Designing a minibinder against an antitoxin VbhA domain

The target is an antitoxin VbhA domain-containing protein from Planctomycetia.

Target sequence: MAPVAVSQHRQVLDRFLNPVRDILTPEVAQAIADLRADPITQQRIEDLADRHHEGQLSPDELAEYEALVNGANVMAVLQAKARSVLTRSKTP

Starting binder: SDELKENLEELLIELQYWVDQKEKGKGSKKIIDFYIIALLKNIKEYLEELIGFDDDIKKAFNKIDFKKIDVDKVKDFARKVKEKLKKQ

This is the structural model for those sequences.
Amino acid sequence: MAPVAVSQHRQVLDRFLNPVRDILTPEVAQAIADLRADPITQQRIEDLADRHHEGQLSPDELAEYEALVNGANVMAVLQAKARSVLTRSKTP
Amino acid sequence: SDELKENLEELLIELQYWVDQKEKGKGSKKIIDFYIIALLKNIKEYLEELIGFDDDIKKAFNKIDFKKIDVDKVKDFARKVKEKLKKQ
């Protein structure tokens, strides 16, 4: 079985970031929603993802991959909140 | 609480964004799949917090192969979650 995910507390991250909704202007919210990892990070994700699916990562590479997954989760939560602001600003 | 429901709805909106990117072929398929997987894992944790989570939704999630993301299966899962939330 896959290891029990320590990530079952991800909703704590959401609660921590909920206040972001209150400070974003629509312009800043759009910029956050459009953010992408820099090209070096994107290339690293691509390099590791294929080998991760095949079980070919060294222990250090696996730790890096897991950190990238965690970064993606943070970014996704932030971007979801930004998109929520954009949705609310478009429906007065 | 309503806060958990609202946060889950936000994640579903973001998931739809990345599914749209995949369907339009905009950007790196590996990067898009990486974000879809991250969002699916996040949504799964929310669903596990909701005691009594629907077996239909669990089955839809389990049909998704993370090694080869099929947008139709992701959309089916998202639709079932959305329908459940609307009935709340």
């Amino acid at each position: 079985m896959a290891p029990v995910a320590v990530s079952q507390h991800r909703q704590v991250l959401d609660r921590f970031l909920n206040p972001v909704r209150d400070i974003l202007t629509p312009e800043v919210a759009q910029a956050i929603a459009d953010l992408r990892a820099d090209p070096i990070t994107q290339q690293r994700i691509e390099d590791l993802a294929d080998r991760h699916h095949e079980g070919q990562l060294s222990p250090d590479e696996l730790a890096e991959y897991e950190a990238l997954v965690n970064g993606a989760n943070v970014m996704a939560v932030l971007q979801a909140k930004a998109r929520s602001v954009l949705t609310r600003s478009k429906t007065p | 609480s309503d806060e958990l429901k609202e946060n889950l709805e936000e994640l579903l909106i973001e998931l739809q964004y990345w599914v749209d990117q995949k369907e339009k072929g905009k950007g790196s398929k590996k990067i898009i799949d990486f974000y879809i997987i991250a969002l699916l894992k996040n949504i799964k944790e929310y669903l596990e917090e909701l005691i009594g989570f629907d077996d239909d939704i669990k089955k839809a999630f389990n049909k998704i192969d993370f090694k080869k993301i099929d947008v139709d299966k992701v959309k089916d899962f998202a639709r079932k979650v959305k329908e459940k939330l609307k009935k709340q």

Every structure and outcome here is a computed view of the interface, and nothing has been measured in a lab.

1. We begin with E6K+I31Y. In the binder's first helix, Glu6 forms a salt bridge with target Arg21; in its second, Ile31 rests against target Gln42, Ile45 and Glu46. The mutant is predicted to outperform the start and becomes the current lead. Tyr31 reaches across target Arg36, Ala37, Gln42 and Ile45, hydrogen-bonding to the Ala37 backbone. Lys6 puts a like charge beside Arg21, but binder Glu3 picks up the salt bridge. The ring's reach may help, though neither mutation is tested alone.

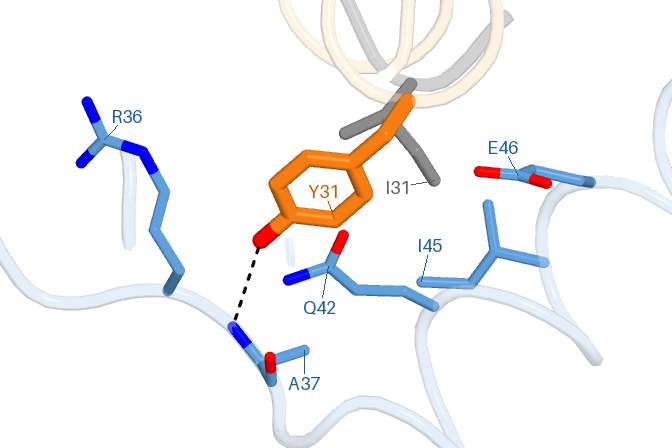
I31Y, with the old side chain gray, the new one orange, and target Arg36, Ala37, Gln42, Ile45 and Glu46 blue. Here and below, any dashes link polar atoms that lie close in one sampled model; the discussion ignores those that don't recur across predictions.

2. Next is N7Q+Y17S+Y46V. Binder Asn7 hydrogen-bonds to target Asn18, Arg21 and Lys81, Tyr17 to target Arg36, and Tyr46 to target Arg10 and Asp14. The modelled interface is plausibly far less stable than the current lead's. Gln7 turns to target Arg10, Gln11 and Asp14, Ser17 reaches only Arg83, and Val46 cannot hydrogen-bond through its side chain. Disrupting three polar anchors at once probably explains the drop.

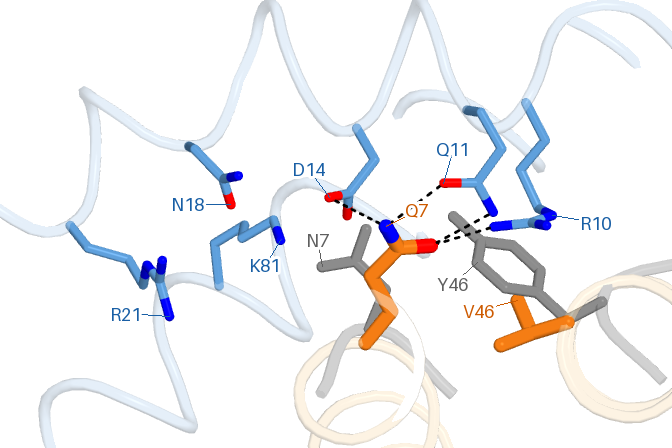
N7Q and Y46V with target Arg10, Gln11, Asp14, Asn18, Arg21 and Lys81.

3. Now consider K22L+N42F+E45S. Binder Lys22 has no lasting partner, while in the second helix Asn42 hydrogen-bonds to target Arg10 and Glu45 forms a salt bridge with it. Predicted binding appears enhanced, and all three mutations carry forward. Phe42 nestles among target Val6, Arg10, Leu13, Asn73 and Val77, Ser45 hydrogen-bonds to Arg10, and Leu22 stays clear. An aromatic ring suits this partly nonpolar patch, although the credit belongs to the set.

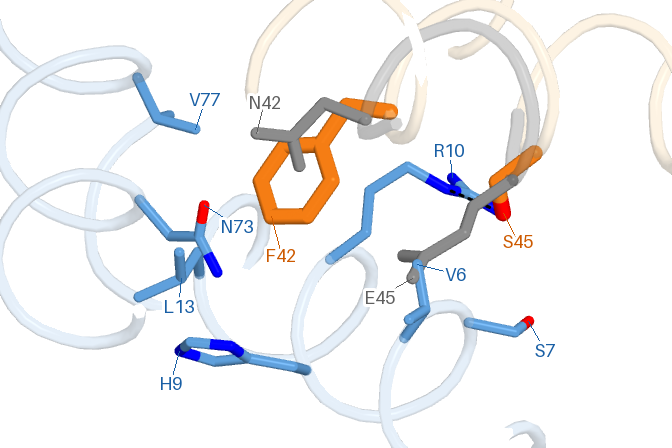
N42F and E45S with target residues including Val6, Arg10, Leu13, Asn73 and Val77.

4. In L4A+Y17L+I51G, binder Leu4 grazes target Arg10, Tyr17 now only leans on target Arg83, and Ile51 has no regular contact. This set is predicted to roughly match the current lead, which stays. Leu17 still lies against Arg83, and the other two positions hardly engage. Binder Tyr35 gains a hydrogen bond to the target's Ala76 backbone as Glu3 loses its salt bridge, so gains and losses may cancel.

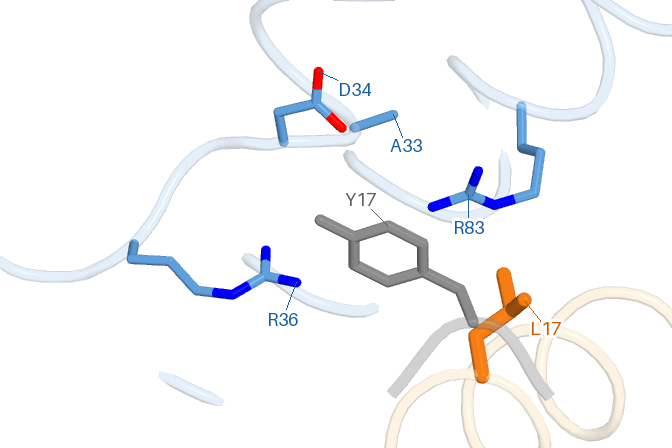
Y17L with target Ala33, Asp34, Arg36 and Arg83.

5. We then take L4A alone, shortening the first-helix leucine that brushes target Arg10. The computed interface is plausibly less stable, so the current lead stands. Ala4 has no consistent partner. So faint a lost contact hardly explains the result, especially as the preceding mutant tolerates the same mutation.

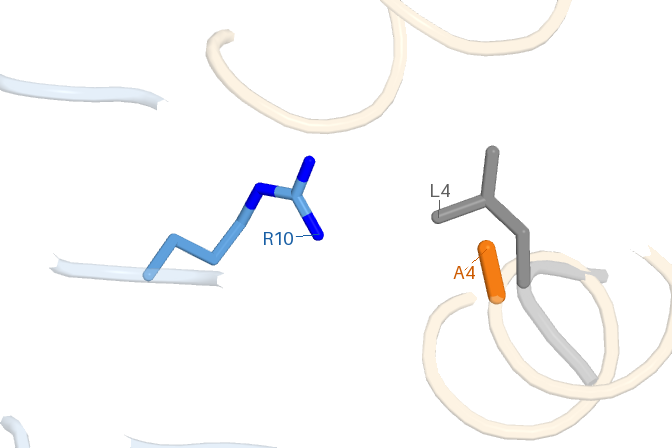
L4A beside target Arg10.

6. K67D reverses a charge in a binder loop, where Lys67 touches target His53 and forms a salt bridge with target Glu54. Predicted binding appears essentially unaffected, and we keep the lysine. Asp67 stays against His53 but gives up the bridge. That ion pair probably contributes little, as is common when water can reach both charges.

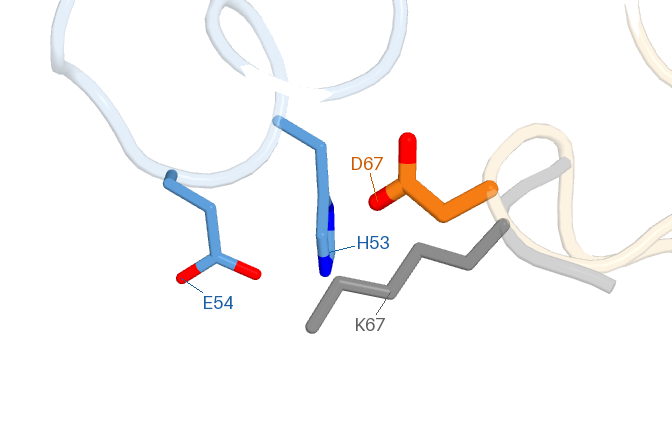
K67D with target His53 and Glu54.

7. Next comes K6Q+Y31V+K67D. Binder Lys6 lies against target Arg21, Tyr31 spans target Arg36, Ala37, Gln42 and Ile45, and Lys67 meets target His53 and Glu54. The mutant is predicted to stand about level with the current lead and is set aside. Gln6 removes a like-charge pairing, Val31 keeps only Gln42 and Ile45, and Asp67 hydrogen-bonds to His53. Either these changes offset one another, or modest nonpolar packing is enough at position 31.

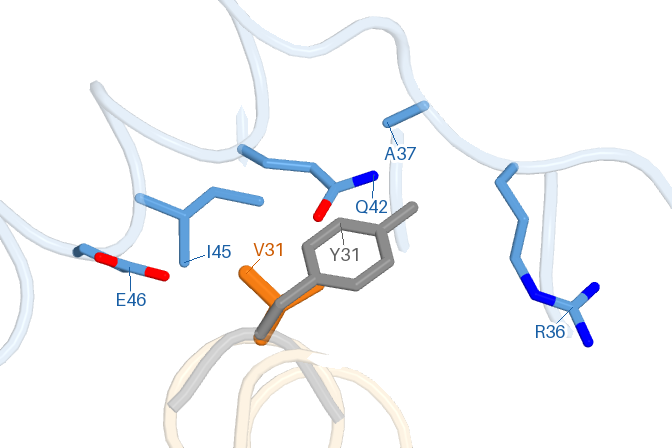
Y31V with target Arg36, Ala37, Gln42, Ile45 and Glu46.

8. With E3R we move to the start of the first helix, where binder Glu3 hydrogen-bonds to target Asn18 and forms a salt bridge with target Arg21. The modelled interface is plausibly much less stable. Arg3 merely rests on Asn18, and binder Asn7 loses its own bond to Arg21. With binder Lys6 already close by, that arginine probably needs an acidic partner here.

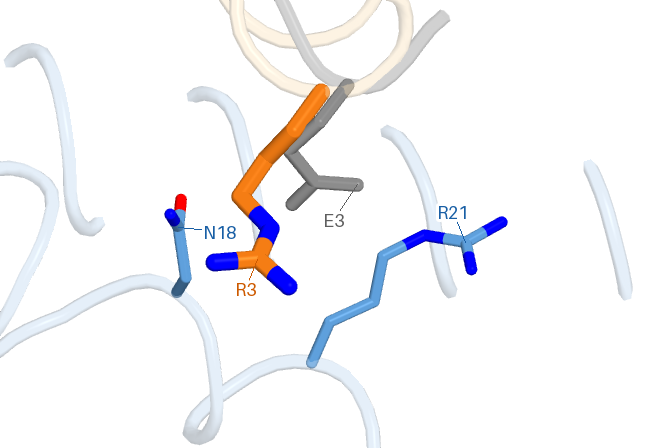
E3R with target Asn18 and Arg21.

9. D54T replaces a binder loop aspartate that makes no sustained contact with the target. Predicted binding appears enhanced, and this mutant becomes the current lead. Thr54 does not engage the target either. Elsewhere, binder Tyr17 regains its hydrogen bond to target Arg36, while Asn7 loses bonds to target Asp14 and Lys81. The contacts offer no clear explanation, and the effect may be indirect.

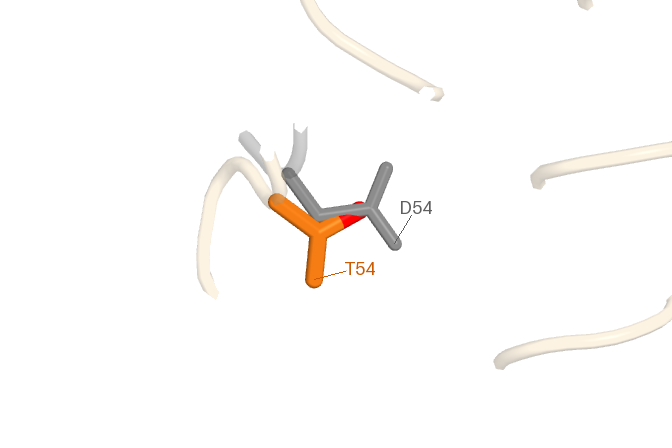
D54T, with no target residue near enough to draw.

10. We return to Y17L, now alone. In the current lead, this first-helix tyrosine hydrogen-bonds to target Arg36 and lies against target Arg83. The mutant is predicted to underperform by a wide margin. Leu17 keeps Arg83 but has no hydroxyl for Arg36, and binder Glu3, Lys6 and Asn7 all lose interactions with target Arg21. The missing hydrogen bond may matter, since leucine was tolerated in mutant 4, whose parent lacked it, though other mutations were present there.

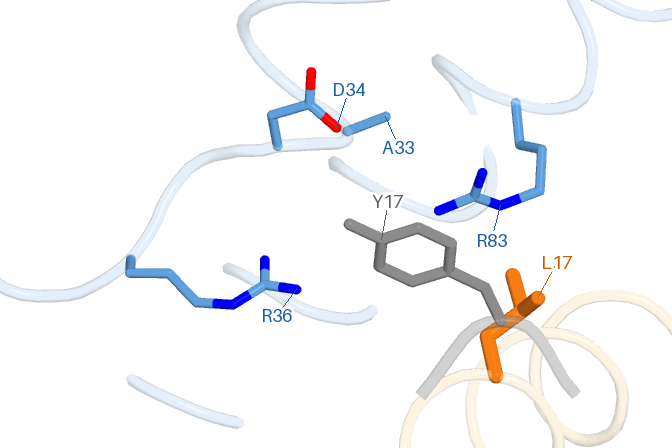
Y17L alongside target Ala33, Asp34, Arg36 and Arg83.

11. Y17L+F53Y changes the same tyrosine, partner to target Arg36 and Arg83, along with binder Phe53, a loop residue with no persistent contact. The computed interface is plausibly far less stable than the current lead's. Leu17 again holds only Arg83, the same Arg21 interactions disappear, and Tyr53 finds no partner. The leucine is probably enough to account for this.

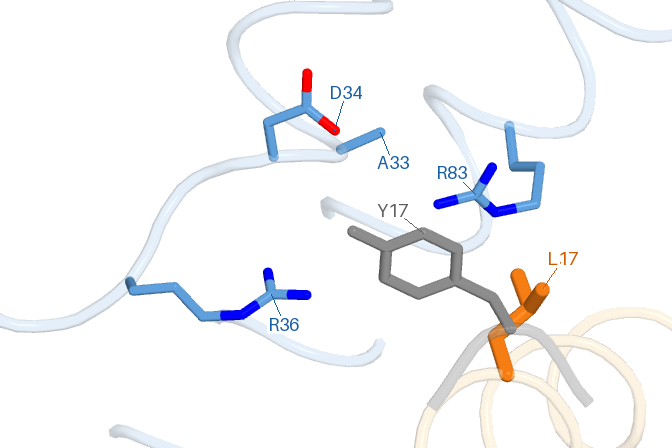
Y17L near target Ala33, Asp34, Arg36 and Arg83.

12. In Y31E+K67S, binder Tyr31 starts out covering target Arg36, Ala37, Gln42 and Ile45, and Lys67 touches target His53. Predicted binding appears sharply diminished. No reliable arrangement of the complex emerges, so we cannot read new contacts. Glutamate would put a charge against nonpolar Ile45 and near acidic Glu46 on the target. It is the likelier cause, given that position 67 tolerated aspartate, but the pair is never separated.

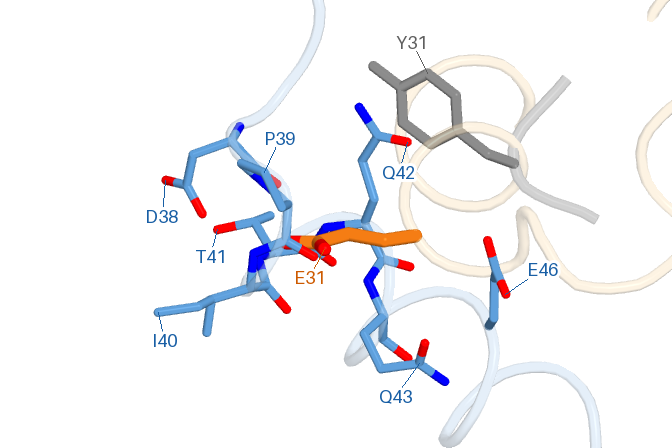
Y31E laid onto the earlier design's pose, with target residues including Asp38, Gln42 and Glu46.

13. L39V shortens a leucine in the binder's second helix that sits against target Ala76. The mutant is predicted to perform about as well as the current lead, and the leucine stays. Val39 only skims Ala76, which suggests that close packing at this spot adds little.

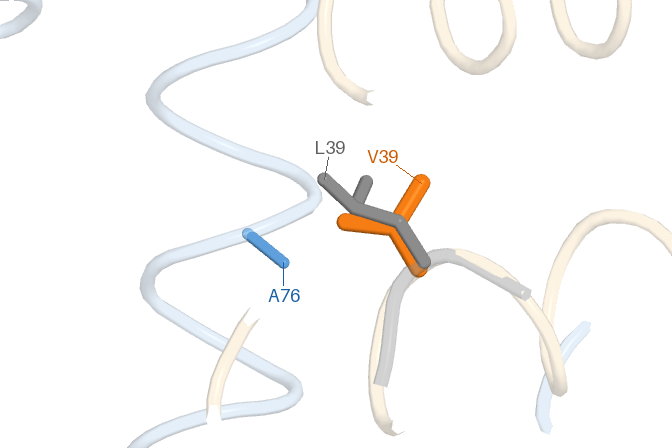
L39V beside target Ala76.

14. Now take Y17L+K67D+K87S. Binder Tyr17 engages target Arg36 and Arg83, Lys67 touches target His53, and Lys87, in the fourth helix, has no stable partner. The modelled interface is plausibly much less stable. Leu17 loses Arg36, Asp67 hydrogen-bonds to His53, and Ser87 remains uninvolved; binder Glu10 also loses its salt bridge to target Lys81. Y17L is the probable cause, given its effect alone.

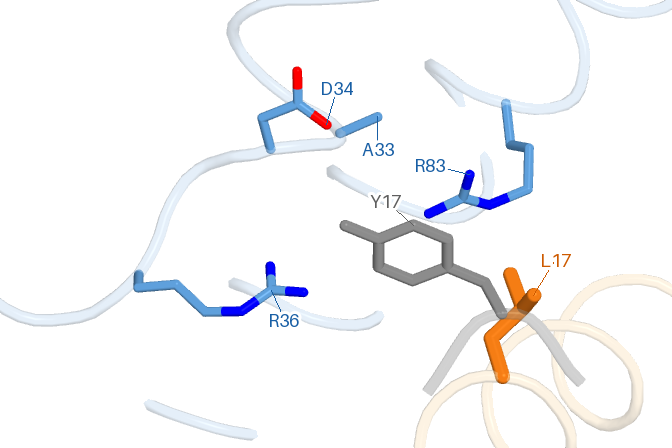
Y17L among target Ala33, Asp34, Arg36 and Arg83.

15. W18Q replaces the first-helix tryptophan that lies against target Arg36. Predicted binding appears greatly diminished. Gln18 only brushes target Gln79 and Arg83, and binder Tyr31 stops packing against Arg36 as well. A broad aromatic face suits arginine's flat, charged end, and the tryptophan may hold that side chain in place for its neighbors.

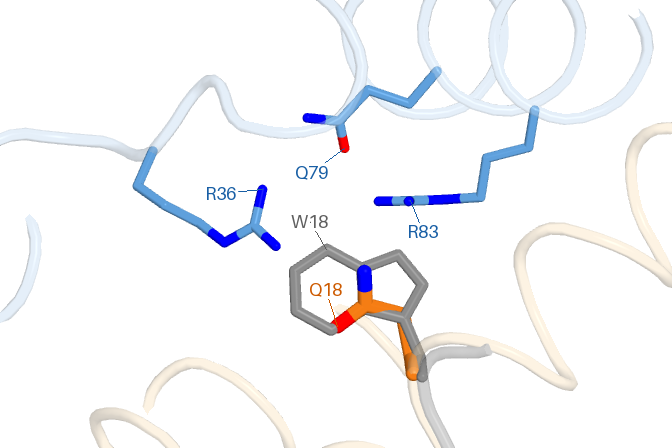
W18Q with target Arg36, Gln79 and Arg83.

16. In N7D+E14R, binder Asn7 touches target Asp14 and hydrogen-bonds to Arg21, while binder Glu14 rests on target Gln79 and Ala80 and forms a salt bridge with Arg83. The mutant is predicted to fall far below the current lead, with no dependable bound arrangement. Binder Asp7 would face target Asp14, and binder Arg14 would face target Arg83, so either mutation could introduce repulsion.

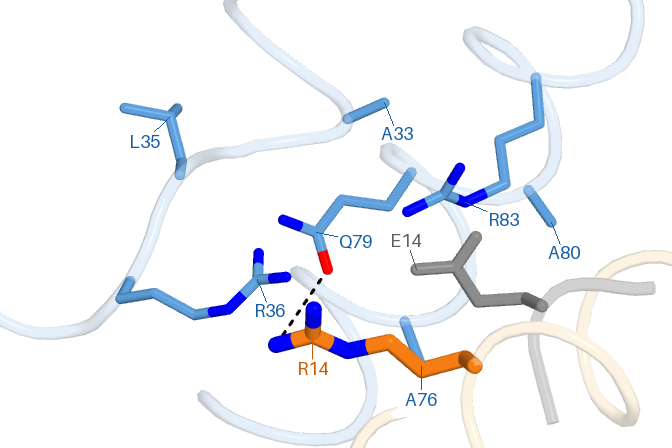
E14R with target residues including Arg36, Gln79, Ala80 and Arg83.

The best design overall is mutant 9, which carries E6K+K22L+I31Y+N42F+E45S+D54T. It is predicted to bind far better than the start, with a confidently modelled interface.

Final binder: SDELKKNLEELLIELQYWVDQLEKGKGSKKYIDFYIIALLKFIKSYLEELIGFTDDIKKAFNKIDFKKIDVDKVKDFARKVKEKLKKQ

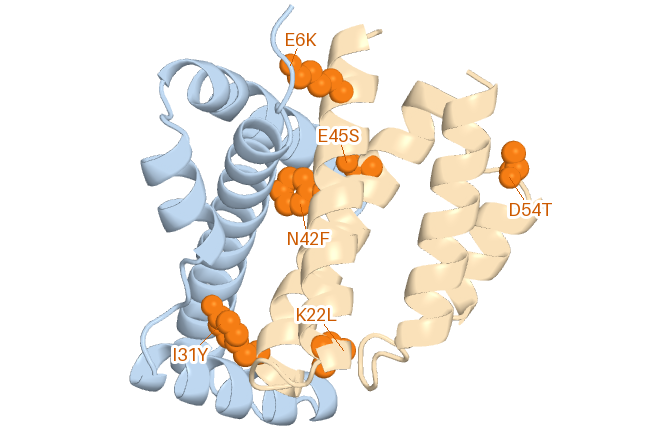
The whole final complex, with the target pale blue, the binder pale orange, and side chains that differ from the start as orange spheres.

So what does this target want? Along the binder's first helix, the predictions favor acidic and polar partners for the target's basic residues: Glu3 and Asn7 for Arg21, Glu10 for Arg21 and Lys81, and Glu14 for Arg83. They also favor aromatic Tyr17 and Trp18 around target Arg36. Single mutations support positions 3, 17 and 18 most directly.

Along the second helix, they favor uncharged packing at position 31 against target Ile45, Phe42 against target Arg10, Asn73 and Val77 with a small Ser45 nearby, and Tyr46 bonding to target Asp14. Binder Phe34 fills the patch around target Tyr65, Leu68 and Val69, though it is never varied. Positions 39 and 67 look forgiving, and threonine is preferred at 54 for unclear reasons.

The predictions argue against arginine at binder position 3, trimming Leu4, and giving up the rings at 17 or 18. On the less direct evidence of combined mutations, they also discourage acids at 7 or 31 and a positive charge at 14.